# A nanobody interface with a universal stress protein

The target was a universal stress protein from Deinococci, and the binder was a nanobody (VHH).

Target sequence: MYKRILLPTDGSPCSEKALRQGLELAKTLGAQATVLYVIEDPTAHLPLLPEGVPYEVQLYEDLRRSADAALARAKEIADEVGVPVRTEQLEGLPVPAIVEAAKAYDLVVMGTHGRTGMEKLLLGSVTDGVLHRTHTPVLVVRCA

Starting nanobody: EVQLVESGGGLVQAGGSLRLSCVASGIIVRFSRLAWYRQPPGNERDWVATIRGDQTVYADSVKGRFTVSRDNAKNTLYLQMNSLEPEDTATYYCWDYLNRIWGQGTLVTVSS

Structure prediction before any mutation:
């Protein structure tokens, strides 16, 4: 049934809990697992400078480093579960990027919240946005 | 793996037009900060234009003559070059800022 599973992560404990459960599901089903980190440029709303080189070159290096760390952690979790995983990173806004990526997958597994951790809300803004926009089935893992 | 492949270069007379393509894999062109650069024979690479989202910026030397566009369904970046001059002769490259990846380039030769 589910042969290709997308596992978005932002490196938060909630996303890692969802990741672990999604990887266990992939192992049980014999499905291919792909972990996705979306790199969001916080300056995307600012005017584009000549040559497009932002005054925030260090910011880009920090964003890349954060993505690498989150994906490395995801591989550690996959090793603990005993399932191989592909890792991907994409530049973009989380909701549109996950919705676009999900078109190539049979299932998306997400936590209820992300890095911002707005605990008073039932669902974080990314998970809520993906649920409203994707046609791909979504498994939501409760963090609390 | 990120890969960028340019095409569409060739020989054109001054005043002519060409459209270059950069087909991407491993990134989503719609969301990426991408650029066109060019390298004239025997010189360093010069910036031509950058696109991010709905914003595009151009080098002064190409404003009004060159236009960047995208085809999101084909994951492809384009450079429309009009009113070409011999000074536009160069190998043209696309560039992905986040991954720091160049394409292989496509040669444009503008004859007098």
């Amino acid at each position: 049934m589910y042969k290709r599973i997308l596992l978005p992560t932002d490196g938060s404990p909630c996303s890692e809990k969802a990741l672990r459960q999604g990887l266990e599901l992939a192992k049980t089903l014999g499905a291919q697992a792909t972990v996705l980190y979306v790199i969001e440029d916080p300056t995307a709303h600012l005017p584009l400078l000549p040559e497009g080189v932002p005054y925030e070159v260090q910011l880009y290096e920090d964003l890349r480093r954060s993505a690498d760390a989150a994906l490395a952690r995801a591989k550690e979790i996959a090793d603990e579960v005993g399932v191989p995983v592909r890792t991907e990173q994409l530049e973009g806004l989380p909701v549109p990027a996950i919705v676009e990526a999900a078109k190539a997958y049979d299932l998306v597994v997400m936590g209820t919240h992300g890095r911002t951790g707005m605990e008073k809300l039932l669902l974080g803004s990314v998970t809520d946005g993906v649920l409203h926009r994707t046609h791909t089935p979504v498994l939501v893992v409760r963090c609390a | 793996e990120v890969q960028l492949v340019e095409s569409g270069g060739g020989l054109v007379q001054a005043g002519g037009s060409l459209r270059l393509s950069c087909v991407a894999s491993g990134i989503i062109v719609r969301f990426s900060r991408l650029a066109w650069y060019r390298q004239p024979p025997g010189n360093e690479r010069d910036w031509v234009a950058t696109i991010r989202g709905d914003q595009t910026v151009y080098a002064d030397s190409v404003k009004g003559r060159f236009t960047v566009s995208r085809d999101n369904a084909k994951n492809t970046l384009y450079l429309q070059m009009n009113s070409l001059e011999p000074e536009d002769t160069a190998t043209y490259y696309c560039w992905d800022y986040l991954n720091r990846i160049w394409g292989q380039g496509t040669l444009v030769t503008v004859s007098s």

The site on the target took in a strand ending near I39, the long loop from E40 to G52, a helix carrying Y60 and R64, and the E88 to E91 strand, which led on to P96 and A97. Residues are numbered sequentially along each chain, without an antibody numbering scheme. All structures and outcomes here were computed by a prediction model, and real binding may differ.

## The CDR1 and CDR2 side chains

The first design carried R30K in CDR1, where the arginine had no stable contact with the target. It was about level with the starting nanobody by the score and was not kept. The lysine found no lasting partner either, which probably explains the indifference, although binder R33 lost its hydrogen bond to target Y60.

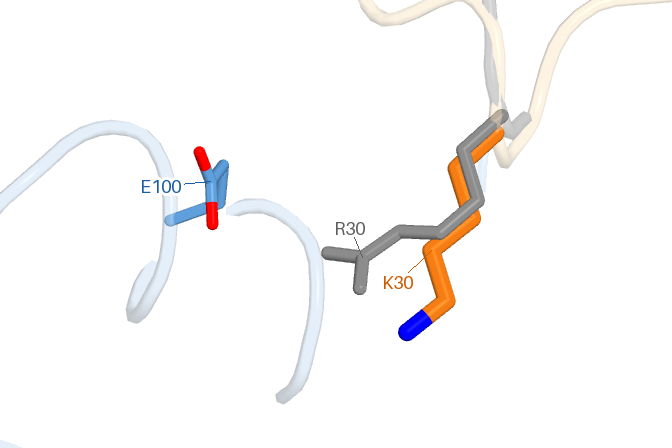
R30K near target E100, with the old side chain in gray, the new one in orange and the target in blue. Each close-up shows one of several predicted models, with close polar atoms joined by dashes; the description keeps to bonds found in a majority of the models.

R33L replaced a CDR1 arginine that formed a salt bridge with target D41, lay against P54, and hydrogen-bonded to Y60, the G52 backbone and, through its own backbone, E91. By the score, this design was inferior to the start. The model could not place it reliably, plausibly because leucine offered neither the charge nor the side-chain hydrogen bonds of arginine.

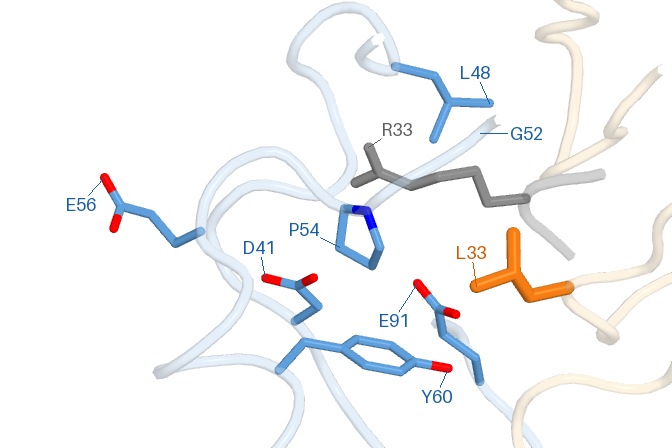
R33L among target D41, G52, P54, Y60 and E91.

R30L+F31V+R52K altered both loops. Binder R30 had no steady partner, F31 rested on target G92, P96 and A97, and binder R52 lay against target A44 and L48 while hydrogen-bonding to the A44 and L46 backbones. The result was far inferior by the score, and its position on the target was uncertain. Valine covers less surface than phenylalanine, and lysine bridges backbone carbonyls less readily than arginine, so either loss may have mattered.

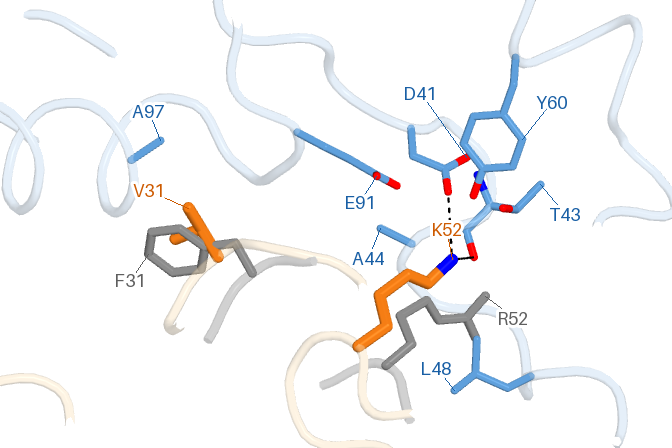
R52K and F31V, with target residues including A44, L48 and A97.

## CDR3 and its neighbouring loops

N99Y changed a CDR3 asparagine that only grazed target Q89. It proved superior to the start by the score and became the best design so far. The tyrosine packed against target R64 and Q89 and hydrogen-bonded to Q89, suggesting that the ring filled space beyond asparagine's reach. This apparently outweighed the loss of binder R33's contacts with target P54 and E91, and of binder T50's bond to the target E51 backbone.

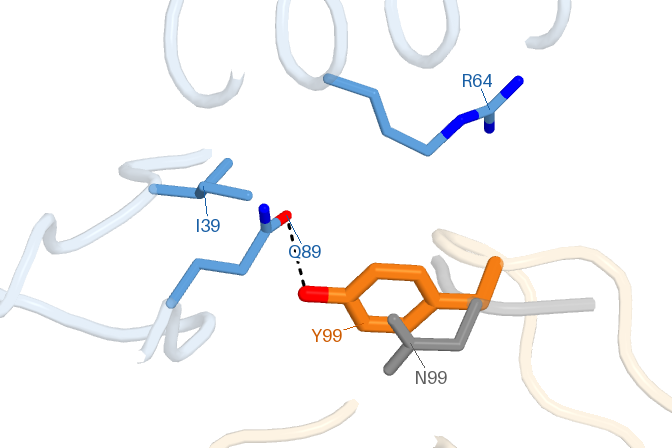
N99Y beside target I39, R64 and Q89.

On that background came F31Y+R33L+R52N. Binder F31 had covered target G92, P96 and A97, binder R33 had hydrogen-bonded to target Y60, and binder R52 had held target A44, L48 and the L46 backbone. The combination was far inferior by the score. No dependable pose emerged; removing both arginines was a likely cause, given the result of R33L alone, but the effect of F31Y could not be separated.

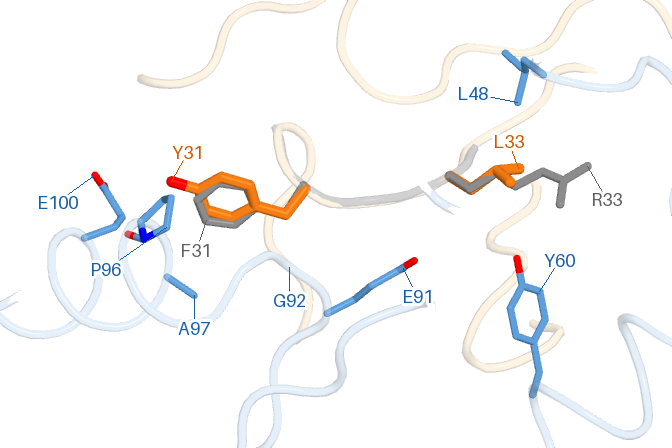
R33L and F31Y laid onto the earlier design's pose, near target L48, Y60, G92, P96 and A97.

Y97F+R100Q removed the hydroxyl from a ring lying on target Y60 and replaced an arginine that merely brushed target V57 and R64. This pair was superior by the score, and both mutations were carried forward. Binder F97 contacted target E51 as well as Y60, while binder Q100 stayed peripheral. Framework Y37 gained packing and a hydrogen bond with target E51, and binder T50 bonded to the target P50 backbone. The long target loop may have settled better against the nanobody, though neither mutation could be credited alone.

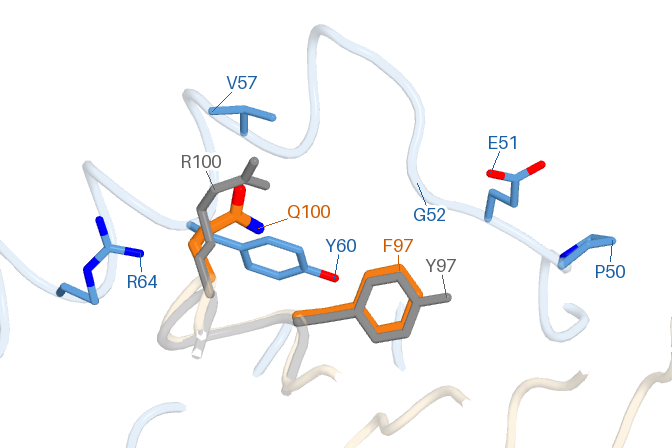
Y97F+R100Q with target E51, V57, Y60 and R64.

I51L+Q100T involved two marginal positions: binder I51 skimmed target L48, and binder Q100 skimmed target V57, Y60 and R64. By the score, the design was far inferior to the best so far. The new side chains remained marginal, but binder Y37 lost target E51 and binder T50 stopped packing against target P50. The direct contacts did not explain so large a drop, which may have reflected a change in loop shape.

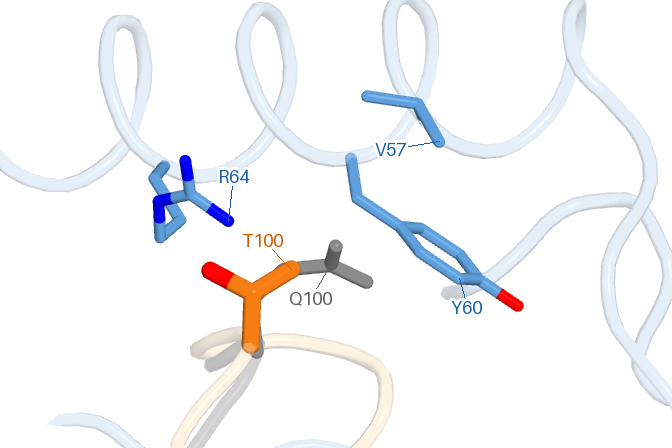
Q100T near target V57, Y60 and R64.

D96K reversed the charge of a CDR3 aspartate that sat close to the likewise negative target E91. The outcome was far inferior by the score, and the model found no convincing placement. Simple charge pairing would have suggested a gain, so the aspartate perhaps supported the shape of CDR3, or lysine was too long for the space.

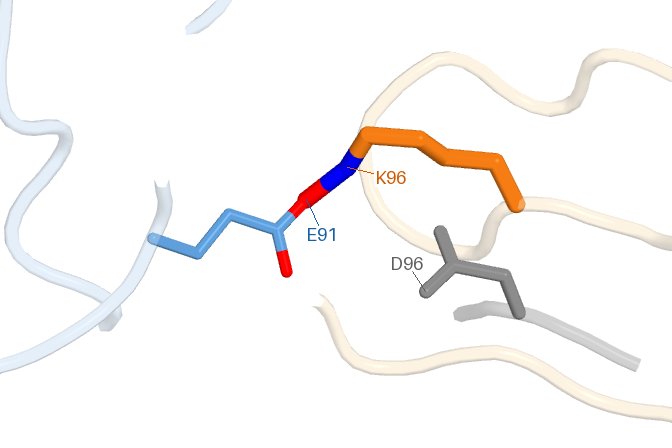
D96K next to target E91.

## The target's strand and helix

G26N+F31Y+Y99F spanned CDR1 and CDR3. Binder G26 had scarcely reached target Q89, binder F31 had lain on target G92, P96 and A97, and binder Y99 had touched target R64 and hydrogen-bonded to Q89. Far superior by the score, this became the best design so far.

Binder N26 met target L90 and bonded to the Q89 backbone, and both N26 and binder I28 formed backbone-to-backbone hydrogen bonds with target E91. Binder Y31 lay on target L93 and P96, while binder F99 spread across target I39, R64, Q89, L90 and E91. A salt bridge that binder R30 had by then formed with target E100 disappeared. Strand-like pairing of CDR1 and broader burial of the CDR3 ring probably both helped, but the mutations were not tested singly.

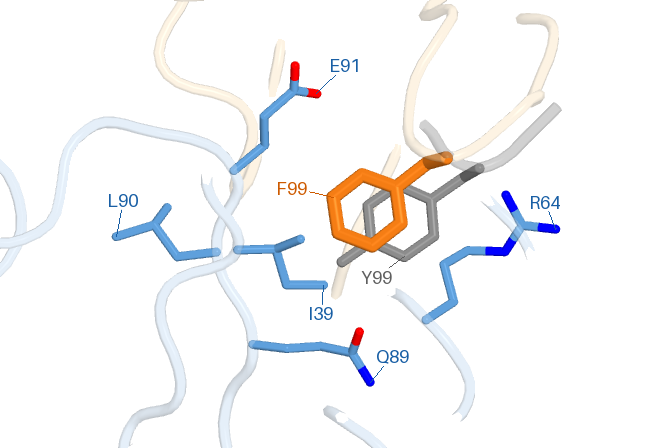
Y99F among target I39, R64, Q89, L90 and E91.

L98F enlarged a CDR3 leucine that nestled among target I39, D41, Y60 and E91, with its backbone bonded to R64. The score placed it as far inferior. The phenylalanine reached target L63 but left D41, and binder N26 lost its hold on target Q89 to E91. The extra bulk may have levered CDR1 away from the strand.

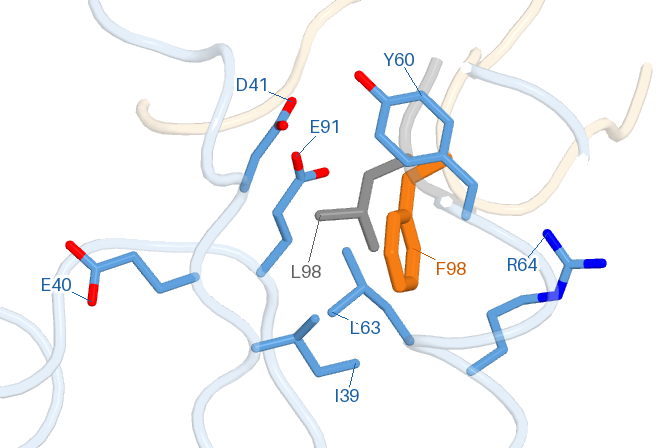
L98F with target I39, D41, Y60, L63, R64 and E91.

F99W put a larger ring where phenylalanine touched target I39, R64, Q89, L90 and E91. The two designs were comparable by the score, so F99 stayed. Tryptophan kept those partners except L90, implying that the position had room for more aromatic surface but little use for it.

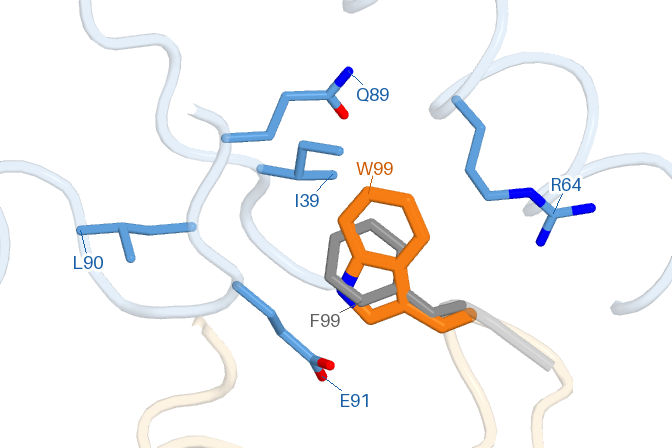
F99W against target I39, R64, Q89, L90 and E91.

F97L exchanged the ring lying on target E51, G52 and Y60 for a branched aliphatic chain. This design was far inferior by the score. Leucine retained only Y60, and binder Y37 also let go of target E51. A flat ring seemed necessary to span the gap between the target's helix and loop.

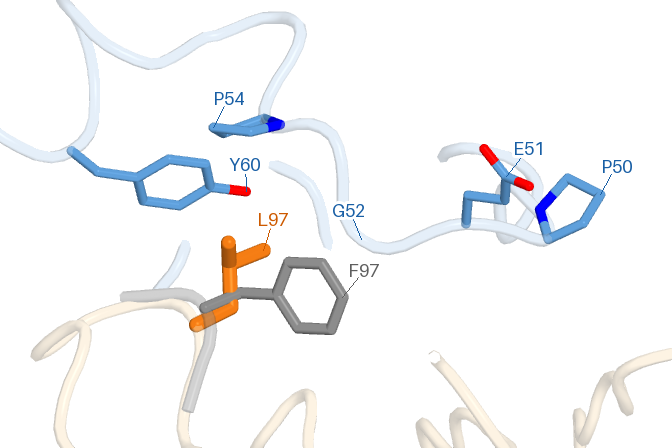
F97L near target P50, E51, G52, P54 and Y60.

S32T+F97I+L98I introduced beta-branched residues. Binder S32 had hydrogen-bonded to target E91, binder F97 had spanned target E51, G52 and Y60, and binder L98 had sat among target I39, D41, Y60 and E91. By the score, the result was far inferior. I98 preserved leucine's contacts, but T32 lacked the hydrogen bond, I97 reached only target Y60, and binder Y37 again lost target E51. The resemblance to F97L made position 97 a likely contributor.

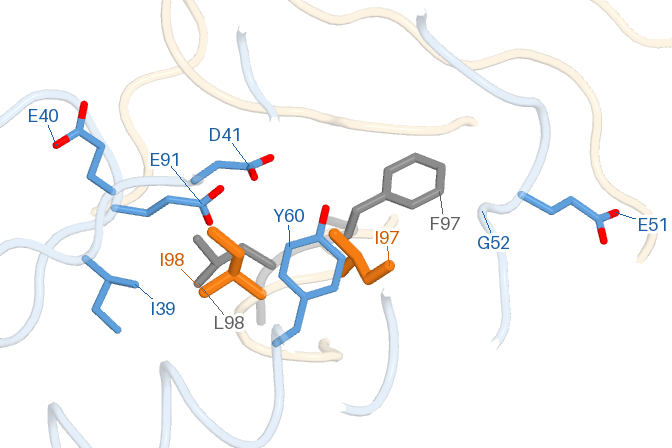
L98I and F97I with target I39, D41, E51, G52, Y60 and E91.

F99L+Q100V replaced the ring that covered target I39, R64 and Q89 to E91, along with the glutamine that lightly touched the target helix. It came out inferior by the score. Binder L99 held only target E91, binder V100 hardly met target R64, and the contact from binder Y37 to target E51 vanished. Lost aromatic coverage was a plausible cause, although the earlier design with a beta-branched residue at 100 had also fared poorly.

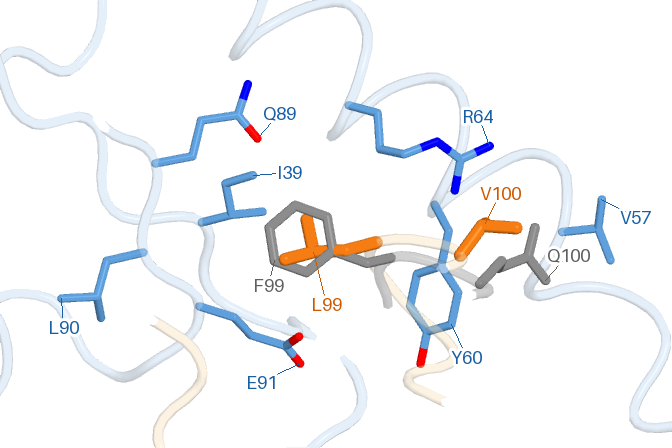
F99L+Q100V with target I39, V57, Y60, R64 and Q89 to E91.

## Contacts along the long loop and the strand

T56V removed a hydroxyl from a CDR2 residue in only glancing contact with target L48. The score was essentially unchanged, and the mutation was not adopted. Valine touched L48 just as lightly, so this side chain probably contributed little to the interface.

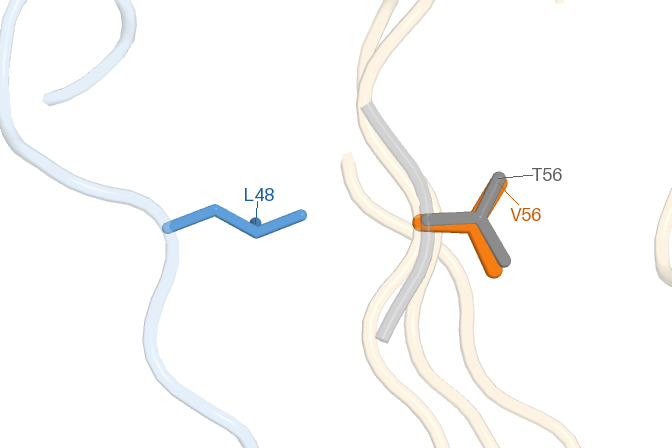
T56V beside target L48.

Y31F+L98F restored phenylalanine where tyrosine lay on target L93 and P96, and enlarged the leucine among target I39, D41, Y60 and E91. Against the best design so far, it was far inferior by the score. Binder F31 contacted target P96 and A97, binder F98 traded target D41 for L63, and binder N26 came off the strand. L98F alone had caused the same detachment, so little could be inferred about Y31F.

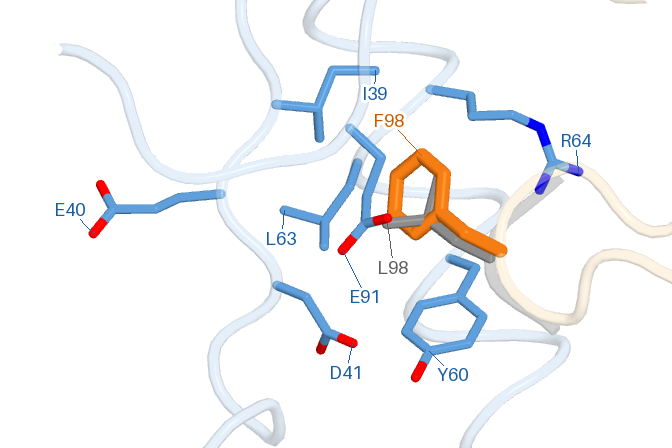
L98F surrounded by target I39, D41, Y60, L63, R64 and E91.

T50F replaced a CDR2 threonine that touched target L48 and P50 and hydrogen-bonded to the P50 backbone. The design was inferior by the score. The ring added contact with target L49 but could not make that bond; framework W47 also lost its bond to target P50, and framework Y37 lost target E51. More hydrophobic contact apparently did not repay the disrupted polar network.

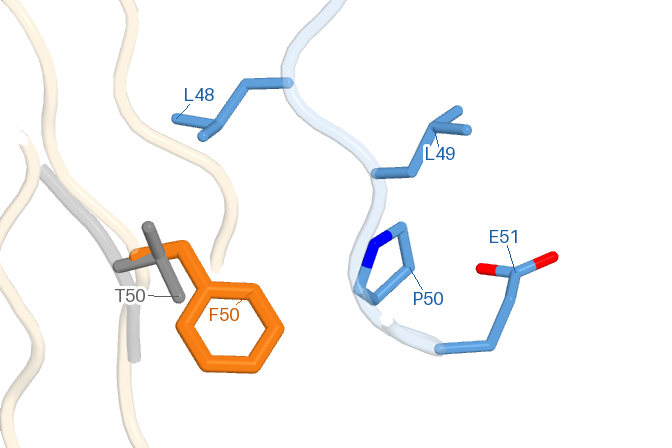
T50F along target L48, L49, P50 and E51.

S32I changed the CDR1 serine that both touched and hydrogen-bonded to target E91. By the score, isoleucine was inferior. It still lay against E91 but made no hydrogen bond, while binder I27 lost target E91 and binder F99 lost target Q89. A small polar residue probably fitted best here, since even threonine had failed to keep the bond.

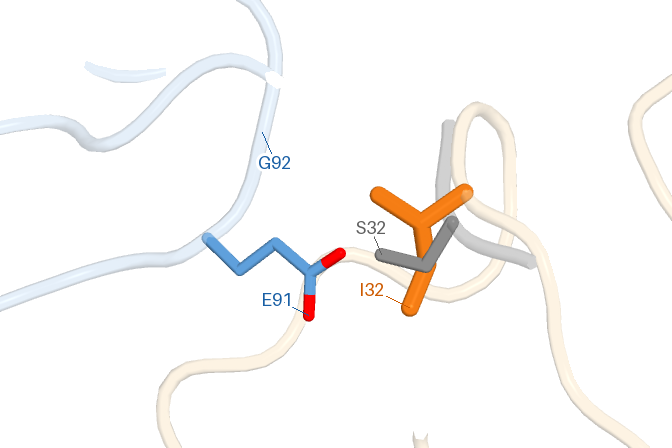
S32I beside target E91 and G92.

## The whole interface

The best design overall carried G26N+F31Y+Y97F+N99F+R100Q relative to the start. It was far superior to the starting nanobody by the score, and its interface was predicted with confidence.

Final nanobody: EVQLVESGGGLVQAGGSLRLSCVASNIIVRYSRLAWYRQPPGNERDWVATIRGDQTVYADSVKGRFTVSRDNAKNTLYLQMNSLEPEDTATYYCWDFLFQIWGQGTLVTVSS

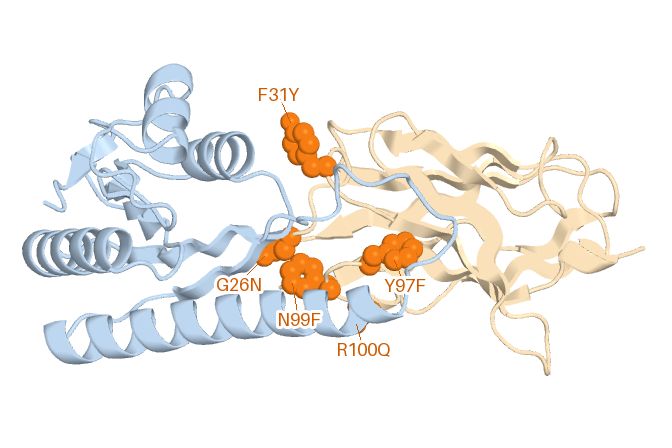
The final complex, with the target in pale blue, the binder in pale orange and the side chains that differ from the start as orange spheres.

The predictions favored a hydrophobic CDR3 core of a particular shape. Binder position 97 suited a phenylalanine spanning target E51, G52 and Y60. Position 98 suited a leucine beside target I39 and D41. Position 99 suited an aromatic ring between target R64 and the Q89 to E91 strand, with phenylalanine and tryptophan about equal.

Around that core, the predictions favored hydrogen bonds, many to the target's backbone. In CDR1, N26 and I28 paired with the strand, a small S32 bonded to target E91, and a ring at 31 covered target P96. Binder R33 ended up with a salt bridge to target E56 and a hydrogen bond to Y60. Binder Y37, W47, T50 and R52 held the long target loop, and every design that lost the link from Y37 to target E51 was inferior.

The changes to avoid, by these predictions, were a bulky ring at binder position 50 or 98, an aliphatic residue at 97 and probably at 99, a hydrophobic replacement for S32 or R33, and lysine at 96 despite the nearby target glutamate. Conservative mutations at binder positions 30 and 56 made little difference.